A binder to this site on the YaiI/YqxD family protein from Amphibacillus had to match mixed chemistry: helices presenting isoleucine and methionine among glutamates and glutamines, bordered by partly polar loops. Covering the hydrophobic groups meant also accommodating their polar neighbours.

The target sequence: MLIYVDGDACPVVNEVIETAAQFSLKVVIVKSYAHYSITAYPEHVKEVYLDRSREAVDYRILSLMDKGDIVVTQDYGLAALVLQKSGHAISPRGFQYNQDNIERLLASRHQSAQIRRQGGRTKGPKPFSNTDKTQLIMQFTKLIQSL

The starting antibody Fv: VH: QVQLQQSGADLVRPGASVKLSCTASGFTFTKSYIHWVKQRPEQGLEWIGRIDPRSGVTKYAPKFQDKATLTADTSSNTAYLQLSSLTSEDTAVYYCGRHPWFYSWGQGTTLTVSS VL: DIVMTQSQKLMSTSVGDRVSITCKASQIVYIRLAWYQQKPGQSPKPLIYLATVRQTGVPDRFTGSGSGTDFTLTINNVQSDDLADYFCLQYNMRTSTFGAGTKLELK

This is the structural model for those sequences.
């Protein structure tokens, strides 16, 4: 079982790395060369850079993962595809995606995009707080324990 | 069931070295860190460090960096704590344990350092 | 290093009382905090992890609370079997550190 993270977008990479370490699980950070970093990650972390600067991180994660793997993402589209591949998906705020909720979440995304095209407003995401990180730690730990 | 079986009590002289053992069963040894803890009555519990049995990678508390050496043997499912240059301050009970915390601890090994 | 401070070393209580044992971290640890119970001659017994989650088999009169730096173990309806040492542990991936412990005794 491996854990995949979008290194370009995920706001809780450190919390994922720390939680995975407690279970001796490896983390794969997938990112573009635009986000190259000399950051020294722990030995249970592997970085994967995109072959081309225009390849989507989402498609690379899907190509690398196997069934039973965990993906941390706030993208409902990626989460849906992970679930179809018999993987597990959890948001950076600790919300676990499943077959029961994923269709509703995709419909909500479509409706929000339609409202914005019509000049309406939708509520944007909140900045990440210590409470959000605490919620991720709790829910991600529980997800791992259930597997 | 998960078990961590530790070696028996040991009596050693100051200046010597000792190697304490912790044999695991009931879980995949290479998929869990093994932690070591020292307990003296007056000083409570002190975390010594941890080892990843798969890679052999270790992490130590600063106090133990030059005192303790953690190793693991995956063929015998056994973790080891070696303590060097023993003094009376090394007299304690030593525990091995599995993290995250909700796993069990070994029964403890009493080490006595006496002239 | 993260220092874990249990400000009370000794607490005296009576059967049926409510007791609160505190633990303060020198740096934020979010909810990576555990509580242990230890009786003489025994290994530490796990009570609480993730600051608030009871370990299997732990009675619900034991309640963990707090996050960040300030944490509390509350024992409701103290029983004679609850007289022991109690200590906290922070367990981030860099290092782990214990509090010095709080002894709970009957008075």
């Amino acid at each position: 079982m491996l854990i995949y993270v979008d290194g370009d977008a995920c706001p809780v990479v450190n919390e994922v790395i720390e939680t995975a370490a407690q279970f001796s699980l490896k983390v794969v950070i997938v990112k573009s060369y635009a986000h190259y970093s000399i950051t020294a990650y722990p030995e249970h972390v592997k970085e994967v850079y995109l072959d081309r600067s225009r390849e989507a991180v989402d498609y690379r994660i899907l190509s690398l993962m196997d069934k039973g793997d965990i993906v941390v993402t706030q993208d409902y589209g990626l989460a849906a595809l992970v679930l179809q591949k018999s993987g597990h998906a959890i948001s950076p705020r600790g919300f676990q995606y499943n077959q029961d909720n994923i269709e509703r979440l995709l419909a909500s995304r479509h409706q929000s995009a339609q409202i914005r095209r019509q000049g309406g407003r939708t509520k944007g995401p909140k900045p990440f707080s210590n409470t959000d990180k605490t919620q991720l730690i709790m829910q991600f730990t529980k997800l791992i324990q259930s597997l | 069931q998960v078990q961590l079986q530790q070696s028996g009590a040991d009596l050693v002289r100051p200046g010597a070295s000792v190697k304490l053992s912790c044999t695991a069963s009931g879980f995949t040894f290479t998929k869990s860190y093994i932690h070591w803890v020292k307990q003296r009555p007056e000083q409570g519990l002190e975390w010594i460090g941890r080892i990843d049995p798969r890679s052999g990678v270790t992490k130590y508390a600063p106090k133990f960096q030059d005192k303790a050496t953690l190793t693991a043997d995956t063929s015998s499912n056994t973790a080891y704590l070696q303590l060097s240059s023993l003094t009376s301050e090394d007299t304690a009970v030593y525990y091995c344990g599995r993290h995250p915390w909700f796993y069990s601890w070994g029964q403890g090994t009493t080490l006595t350092v006496s002239s | 290093d993260i220092v874990m401070t249990q400000s009370q070393k000794l607490m005296s209580t009576s059967v049926g009382d409510r007791v609160s044992i505190t633990c303060k971290a020198s740096q934020i640890v979010y909810i990576r905090l555990a509580w242990y119970q230890q009786k003489p001659g025994q290994s530490p017994k796990p009570l609480i992890y993730l600051a608030t989650v009871r370990q299997t088999g732990v009675p619900d009169r034991f309640t963990g609370s707090g996050s960040g730096t300030d944490f509390t173990l509350t024992i409701n309806n103290v029983q004679s079997d609850d007289l022991a040492d109690y200590f906290c542990l922070q367990y981030n991936m860099r290092t782990s550190t214990f509090g010095a412990g709080t002894k709970l005794e009957l008075k």

All structures and binding outcomes here were computed, not measured. Numbering runs sequentially along each chain. Binder residues are marked HC (heavy chain) or LC (light chain), and unmarked residues belong to the target. Each mutant was compared with the parent sequence, the best design at that point.

The first mutant combined HC Y33Q with LC L50W+T52G. HC Tyr33 had rested on Ala21 and LC Leu50 on Met138 and Thr141, while LC Thr52 grazed Met138. Placed in the parent sequence, these mutations shifted predicted binding very unfavorably. No reliable complex emerged. Tryptophan may have been too bulky for the leucine's place, but its effect was not isolated.

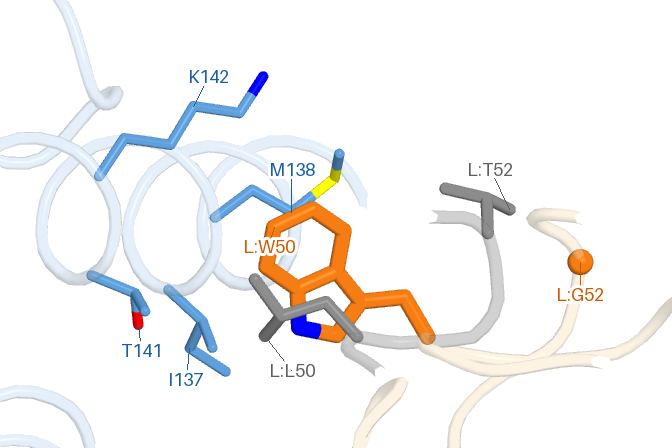
LC L50W+T52G near Ile137, Met138, Thr141 and Lys142, with old side chains gray, new ones orange and target residues blue. Only one of the repeated predictions is pictured each time, with dashes for its possible hydrogen bonds; the discussion ignores those that don't recur across predictions.

HC Y33W+P100R with LC T52E altered the contacts of HC Tyr33 with Ala21, HC Pro100 with Gln22 and, marginally, LC Thr52 with Met138. This mutant's predicted affinity was far lower than the parent sequence's. Its placement on the target was uncertain, so no particular contact explained the loss.

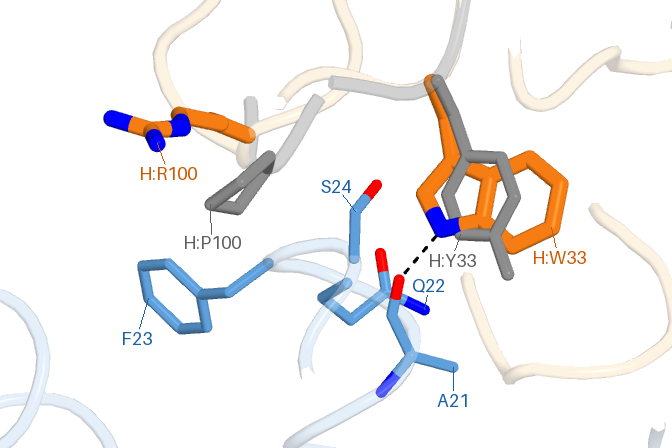
HC Y33W+P100R beside Ala21, Gln22, Phe23 and Ser24.

LC N92K+M93G+R94F rewrote part of CDR-L3. LC Met93 had lain against Glu18, Ala21 and Pro42, whereas its two neighbours had no lasting contacts. Computationally, this mutant bound far more favorably and became the parent sequence. LC Lys92 formed a salt bridge with Glu18, LC Gly93 brushed the same glutamate, and LC Phe94 settled against Ile17, Ala21, Pro42 and His44. Charge pairing and an aromatic ring on a largely nonpolar patch probably helped, perhaps with glycine making room.

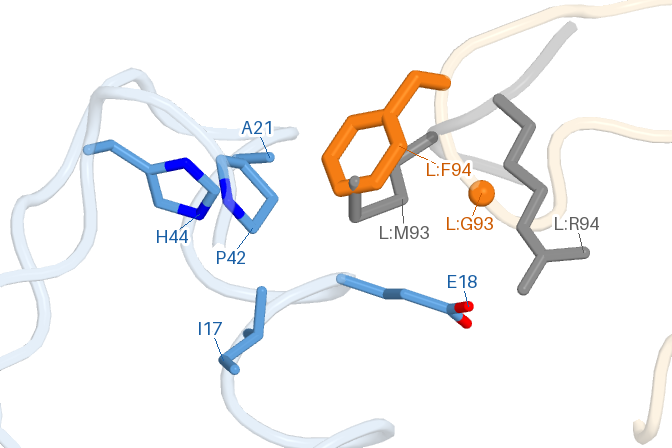
LC M93G+R94F with Ile17, Glu18, Ala21, Pro42 and His44.

LC I31L+Y49F+L50I made conservative substitutions. LC Ile31 had covered Thr134, Ile137 and Met138, LC Tyr49 had hydrogen-bonded to Gln145, and LC Leu50 had met Met138 and Thr141. The expected result of adopting them was a large loss of binding. The model gave no dependable bound arrangement. Altered aliphatic branching or the missing tyrosine hydroxyl could have been responsible.

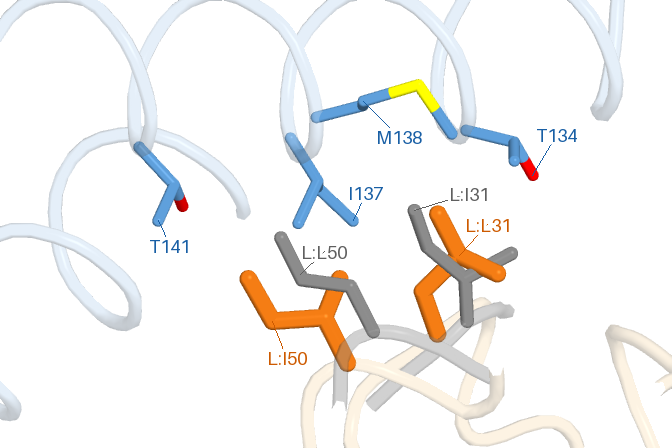
LC I31L+L50I facing Thr134, Ile137, Met138 and Thr141.

LC R32S+Y91F+G93S came next. LC Arg32 had paired with Glu18, touched Ile137 and hydrogen-bonded to Thr19, Gln22 and the Glu15 backbone. LC Tyr91 had engaged Gln22, and LC Gly93 had grazed Glu18. With these mutations, predicted binding dropped sharply. LC Phe91 kept the packing and backbone hydrogen bond to Gln22, LC Ser93 added a backbone bond there, and HC Tyr103 bonded to Gln145. However, LC Ser32 only skimmed Ile137, and HC Trp101 left Gln22. Losing the arginine's polar network, beyond a serine's reach, was a likely cost.

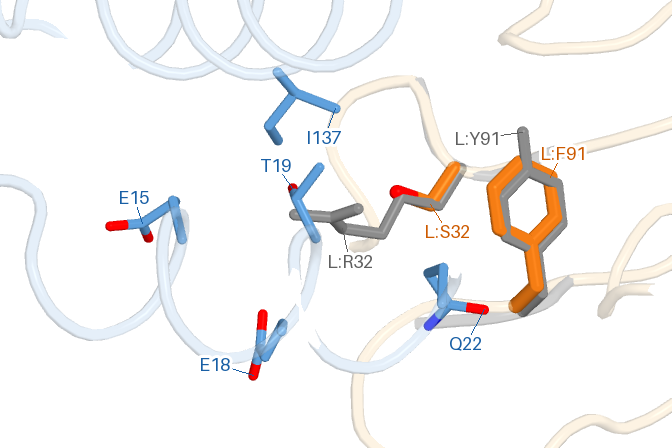
LC R32S+Y91F with Glu15, Glu18, Thr19, Gln22 and Ile137.

LC I31M+V53Y+K92H replaced the isoleucine on Thr134, Ile137 and Met138, the valine on Met138, and the lysine paired with Glu18. In the parent sequence, they moved modelled binding strongly in the unfavorable direction. No trustworthy pose remained. Mostly neutral histidine would be a poor substitute in a salt bridge, and the other mutations may have disturbed packing around Met138.

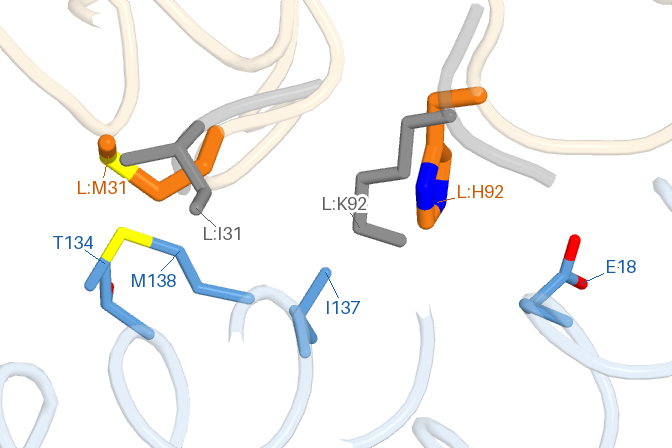
LC I31M+K92H with Glu18, Thr134, Ile137 and Met138.

HC S32V+Y33V+P100Q changed a serine that grazed Ser24, a tyrosine against Ala21 and Ser24, and a proline against Gln22. Predicted affinity was higher, and this mutant became the parent sequence. HC Val33 retained contact with Ser24, while HC Val32 and HC Gln100 only brushed Ser24 and Gln22, respectively. LC Arg32 lost its packing against Glu18. These sparser contacts did not explain the gain.

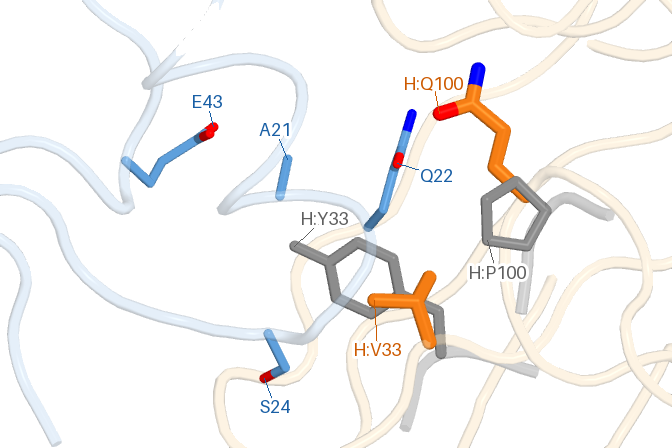
HC Y33V+P100Q near Ala21, Gln22, Ser24 and Glu43.

HC V32S reverted the valine that lightly touched Ser24. Computationally, the mutant bound comparably to the parent sequence, which kept its valine. Serine made the same glancing contact, although HC His99 came away from Phe23. The position seemed too peripheral to distinguish these small side chains.

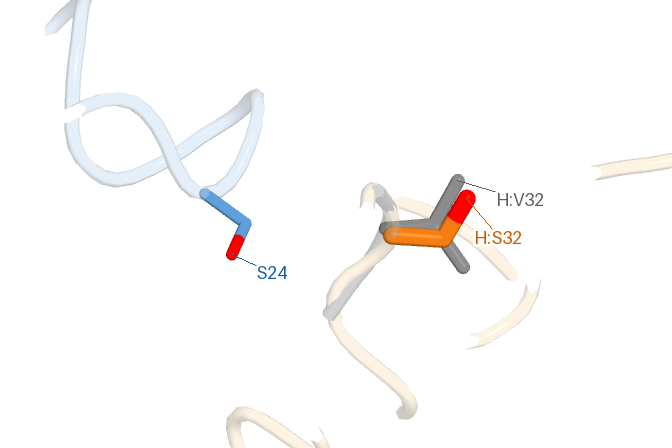
HC V32S beside Ser24.

HC R54I with LC Y91L+F94M replaced an arginine hydrogen-bonded to Ser24, a tyrosine against Gln22, and a phenylalanine spanning Glu18, Ala21, Pro42 and His44. Taking these on was predicted to cause a large loss of binding. HC Ile54 made no lasting contact, LC Met94 reached only Ala21 and Pro42, and LC Gly93 lost a backbone hydrogen bond that the parent made to Glu18. New bonds from the LC Leu91 backbone to Gln22 and from HC Tyr103 to Gln145 apparently could not compensate.

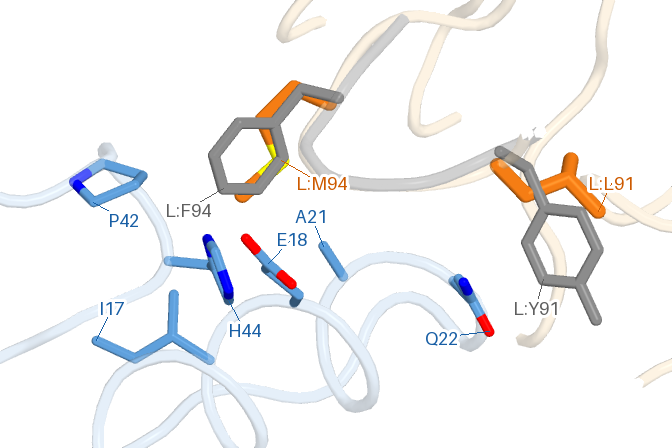
LC Y91L+F94M with Ile17, Glu18, Ala21, Gln22, Pro42 and His44.

LC Y30G+Y49Q+L50F changed the tyrosine lying across Asn130, Lys133 and Ile137, the tyrosine bonded to Gln145, and the leucine on Met138 and Thr141. Given these mutations, computed binding fell steeply. LC Gly30 and LC Gln49 were disengaged, and LC Phe50 lay on Ile137 and Met138. HC Lys31, HC Val33 and HC Asp52 gained contacts, but the LC Lys92 salt bridge disappeared, as did packing of HC Val57 on Glu43 and LC Arg32 on Ile137. Removing both tyrosines may have let the binder shift.

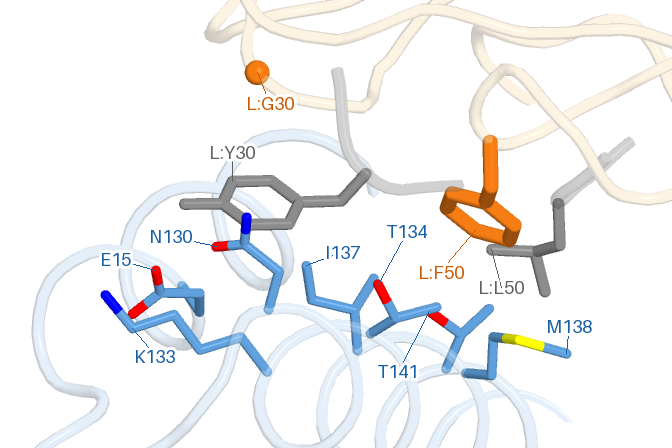
LC Y30G+L50F near Asn130, Lys133, Ile137, Met138 and Thr141.

LC I31Q+Y91N+F94M altered the isoleucine on Thr134, Ile137 and Met138, the tyrosine on Gln22, and the phenylalanine on the patch around Pro42. Introduced into the parent sequence, they shifted predicted binding very unfavorably. The complex could not be modelled with confidence. Putting polar amides in place of packing side chains plausibly contributed.

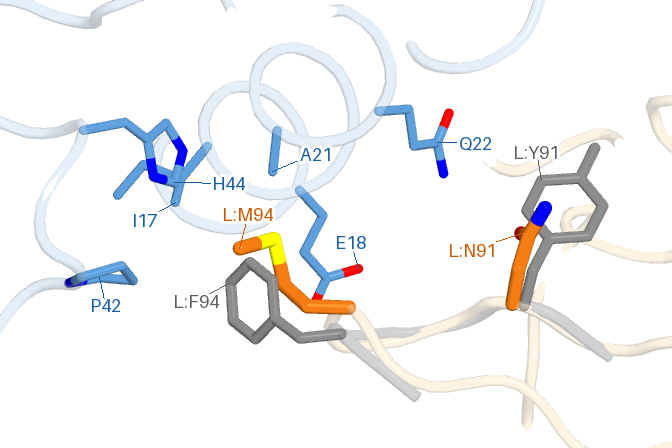
LC Y91N+F94M, laid onto the parent's pose, with Ile17, Glu18, Ala21, Gln22, Pro42 and His44.

LC Y30A shortened the side chain lying along Asn130, Lys133 and Ile137. Predicted affinity was lower than the parent sequence's. Alanine scarcely reached Ile137, and LC Gly93 lost its bond to Glu18, although LC Arg32 regained packing there. As with the earlier glycine, a small residue seemed unable to cover this stretch of helix.

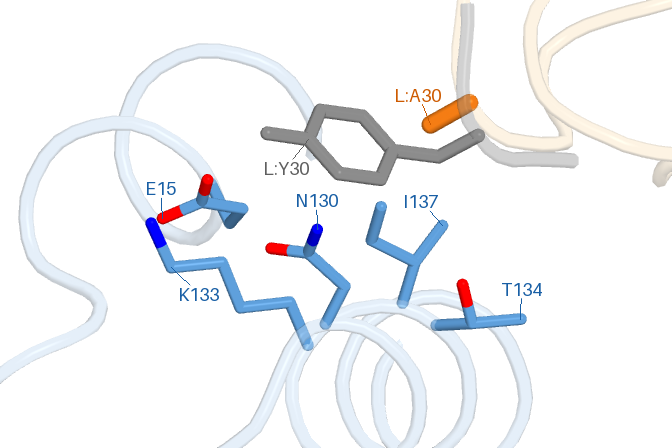
LC Y30A with Glu15, Asn130, Lys133, Thr134 and Ile137.

HC Q100P restored proline where glutamine had skimmed Gln22. Computationally, this mutant bound more favorably and became the parent sequence. Proline made no persistent contact, while HC Arg54 now lay against Lys26 despite their like charges. The contacts offered no clear explanation, though proline may have steadied CDR-H3. Together with the neutral HC V32S reversion, this hinted that HC Y33V underlay the earlier heavy-chain gain, but that mutation was never tested alone.

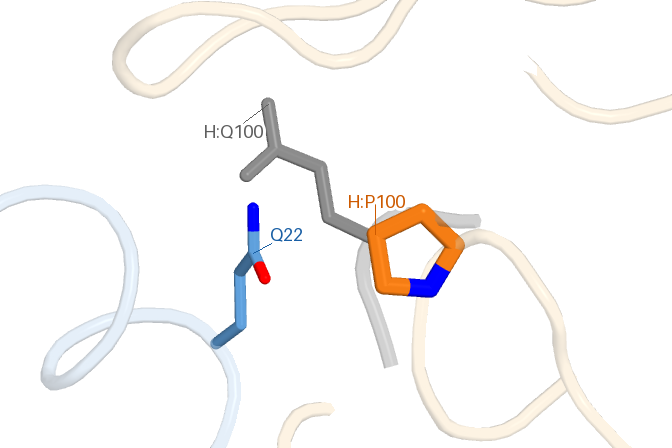
HC Q100P beside Gln22.

LC G93S added a side chain to the glycine whose backbone bonded to Glu18. The expected result was a loss of binding relative to the parent sequence. Serine held no stable target contact. It had not bonded to Glu18 in the earlier combination either, suggesting that glycine more readily allowed the backbone geometry needed.

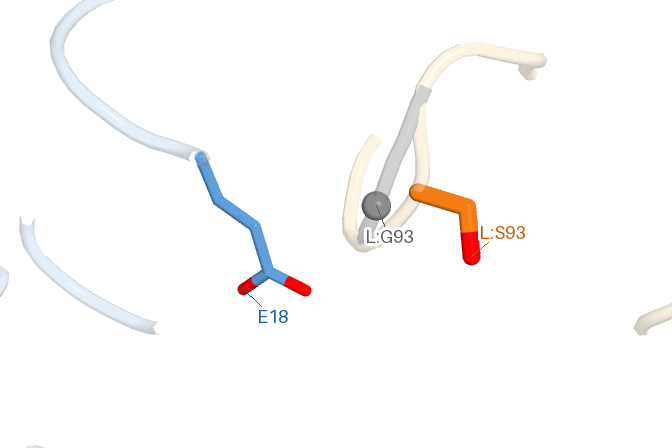
LC G93S beside Glu18.

The best design overall carried HC S32V+Y33V and LC N92K+M93G+R94F. It was predicted to bind far better than the starting Fv, with a confidently modelled interface.

Its sequence: VH: QVQLQQSGADLVRPGASVKLSCTASGFTFTKVVIHWVKQRPEQGLEWIGRIDPRSGVTKYAPKFQDKATLTADTSSNTAYLQLSSLTSEDTAVYYCGRHPWFYSWGQGTTLTVSS VL: DIVMTQSQKLMSTSVGDRVSITCKASQIVYIRLAWYQQKPGQSPKPLIYLATVRQTGVPDRFTGSGSGTDFTLTINNVQSDDLADYFCLQYKGFTSTFGAGTKLELK

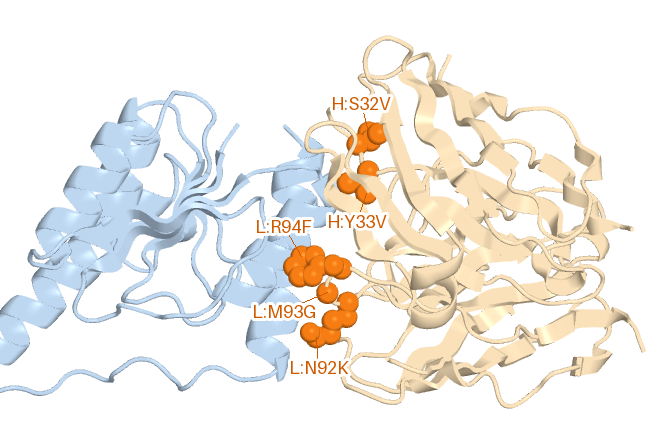
The final complex, with the target pale blue, the binder pale orange and side chains differing from the start as orange spheres.

The predictions favored positive charge around Glu18, supplied by LC Arg32 and LC Lys92, along with glycine at LC 93 and an aromatic ring at LC 94 over Ile17, Ala21, Pro42 and His44. Along the helix from Asn130 to Gln145, they favored the large LC Tyr30, the aliphatic LC Ile31, LC Leu50 and LC Val53 around Met138, and hydrogen-bonding LC Tyr49. Near Gln22 and Ser24, the preferred set included LC Tyr91, a compact HC Val33 and hydrogen-bonding HC Arg54, with proline at HC 100, while HC 32 accepted serine or valine. Single mutations supported the preferences at LC 30, LC 93 and HC 100, and the others rested on combined changes. The models argued against trimming LC Tyr30 or enlarging LC Gly93 and, less specifically, against removing the partners of Glu18 or reshaping the aliphatic cluster, even conservatively.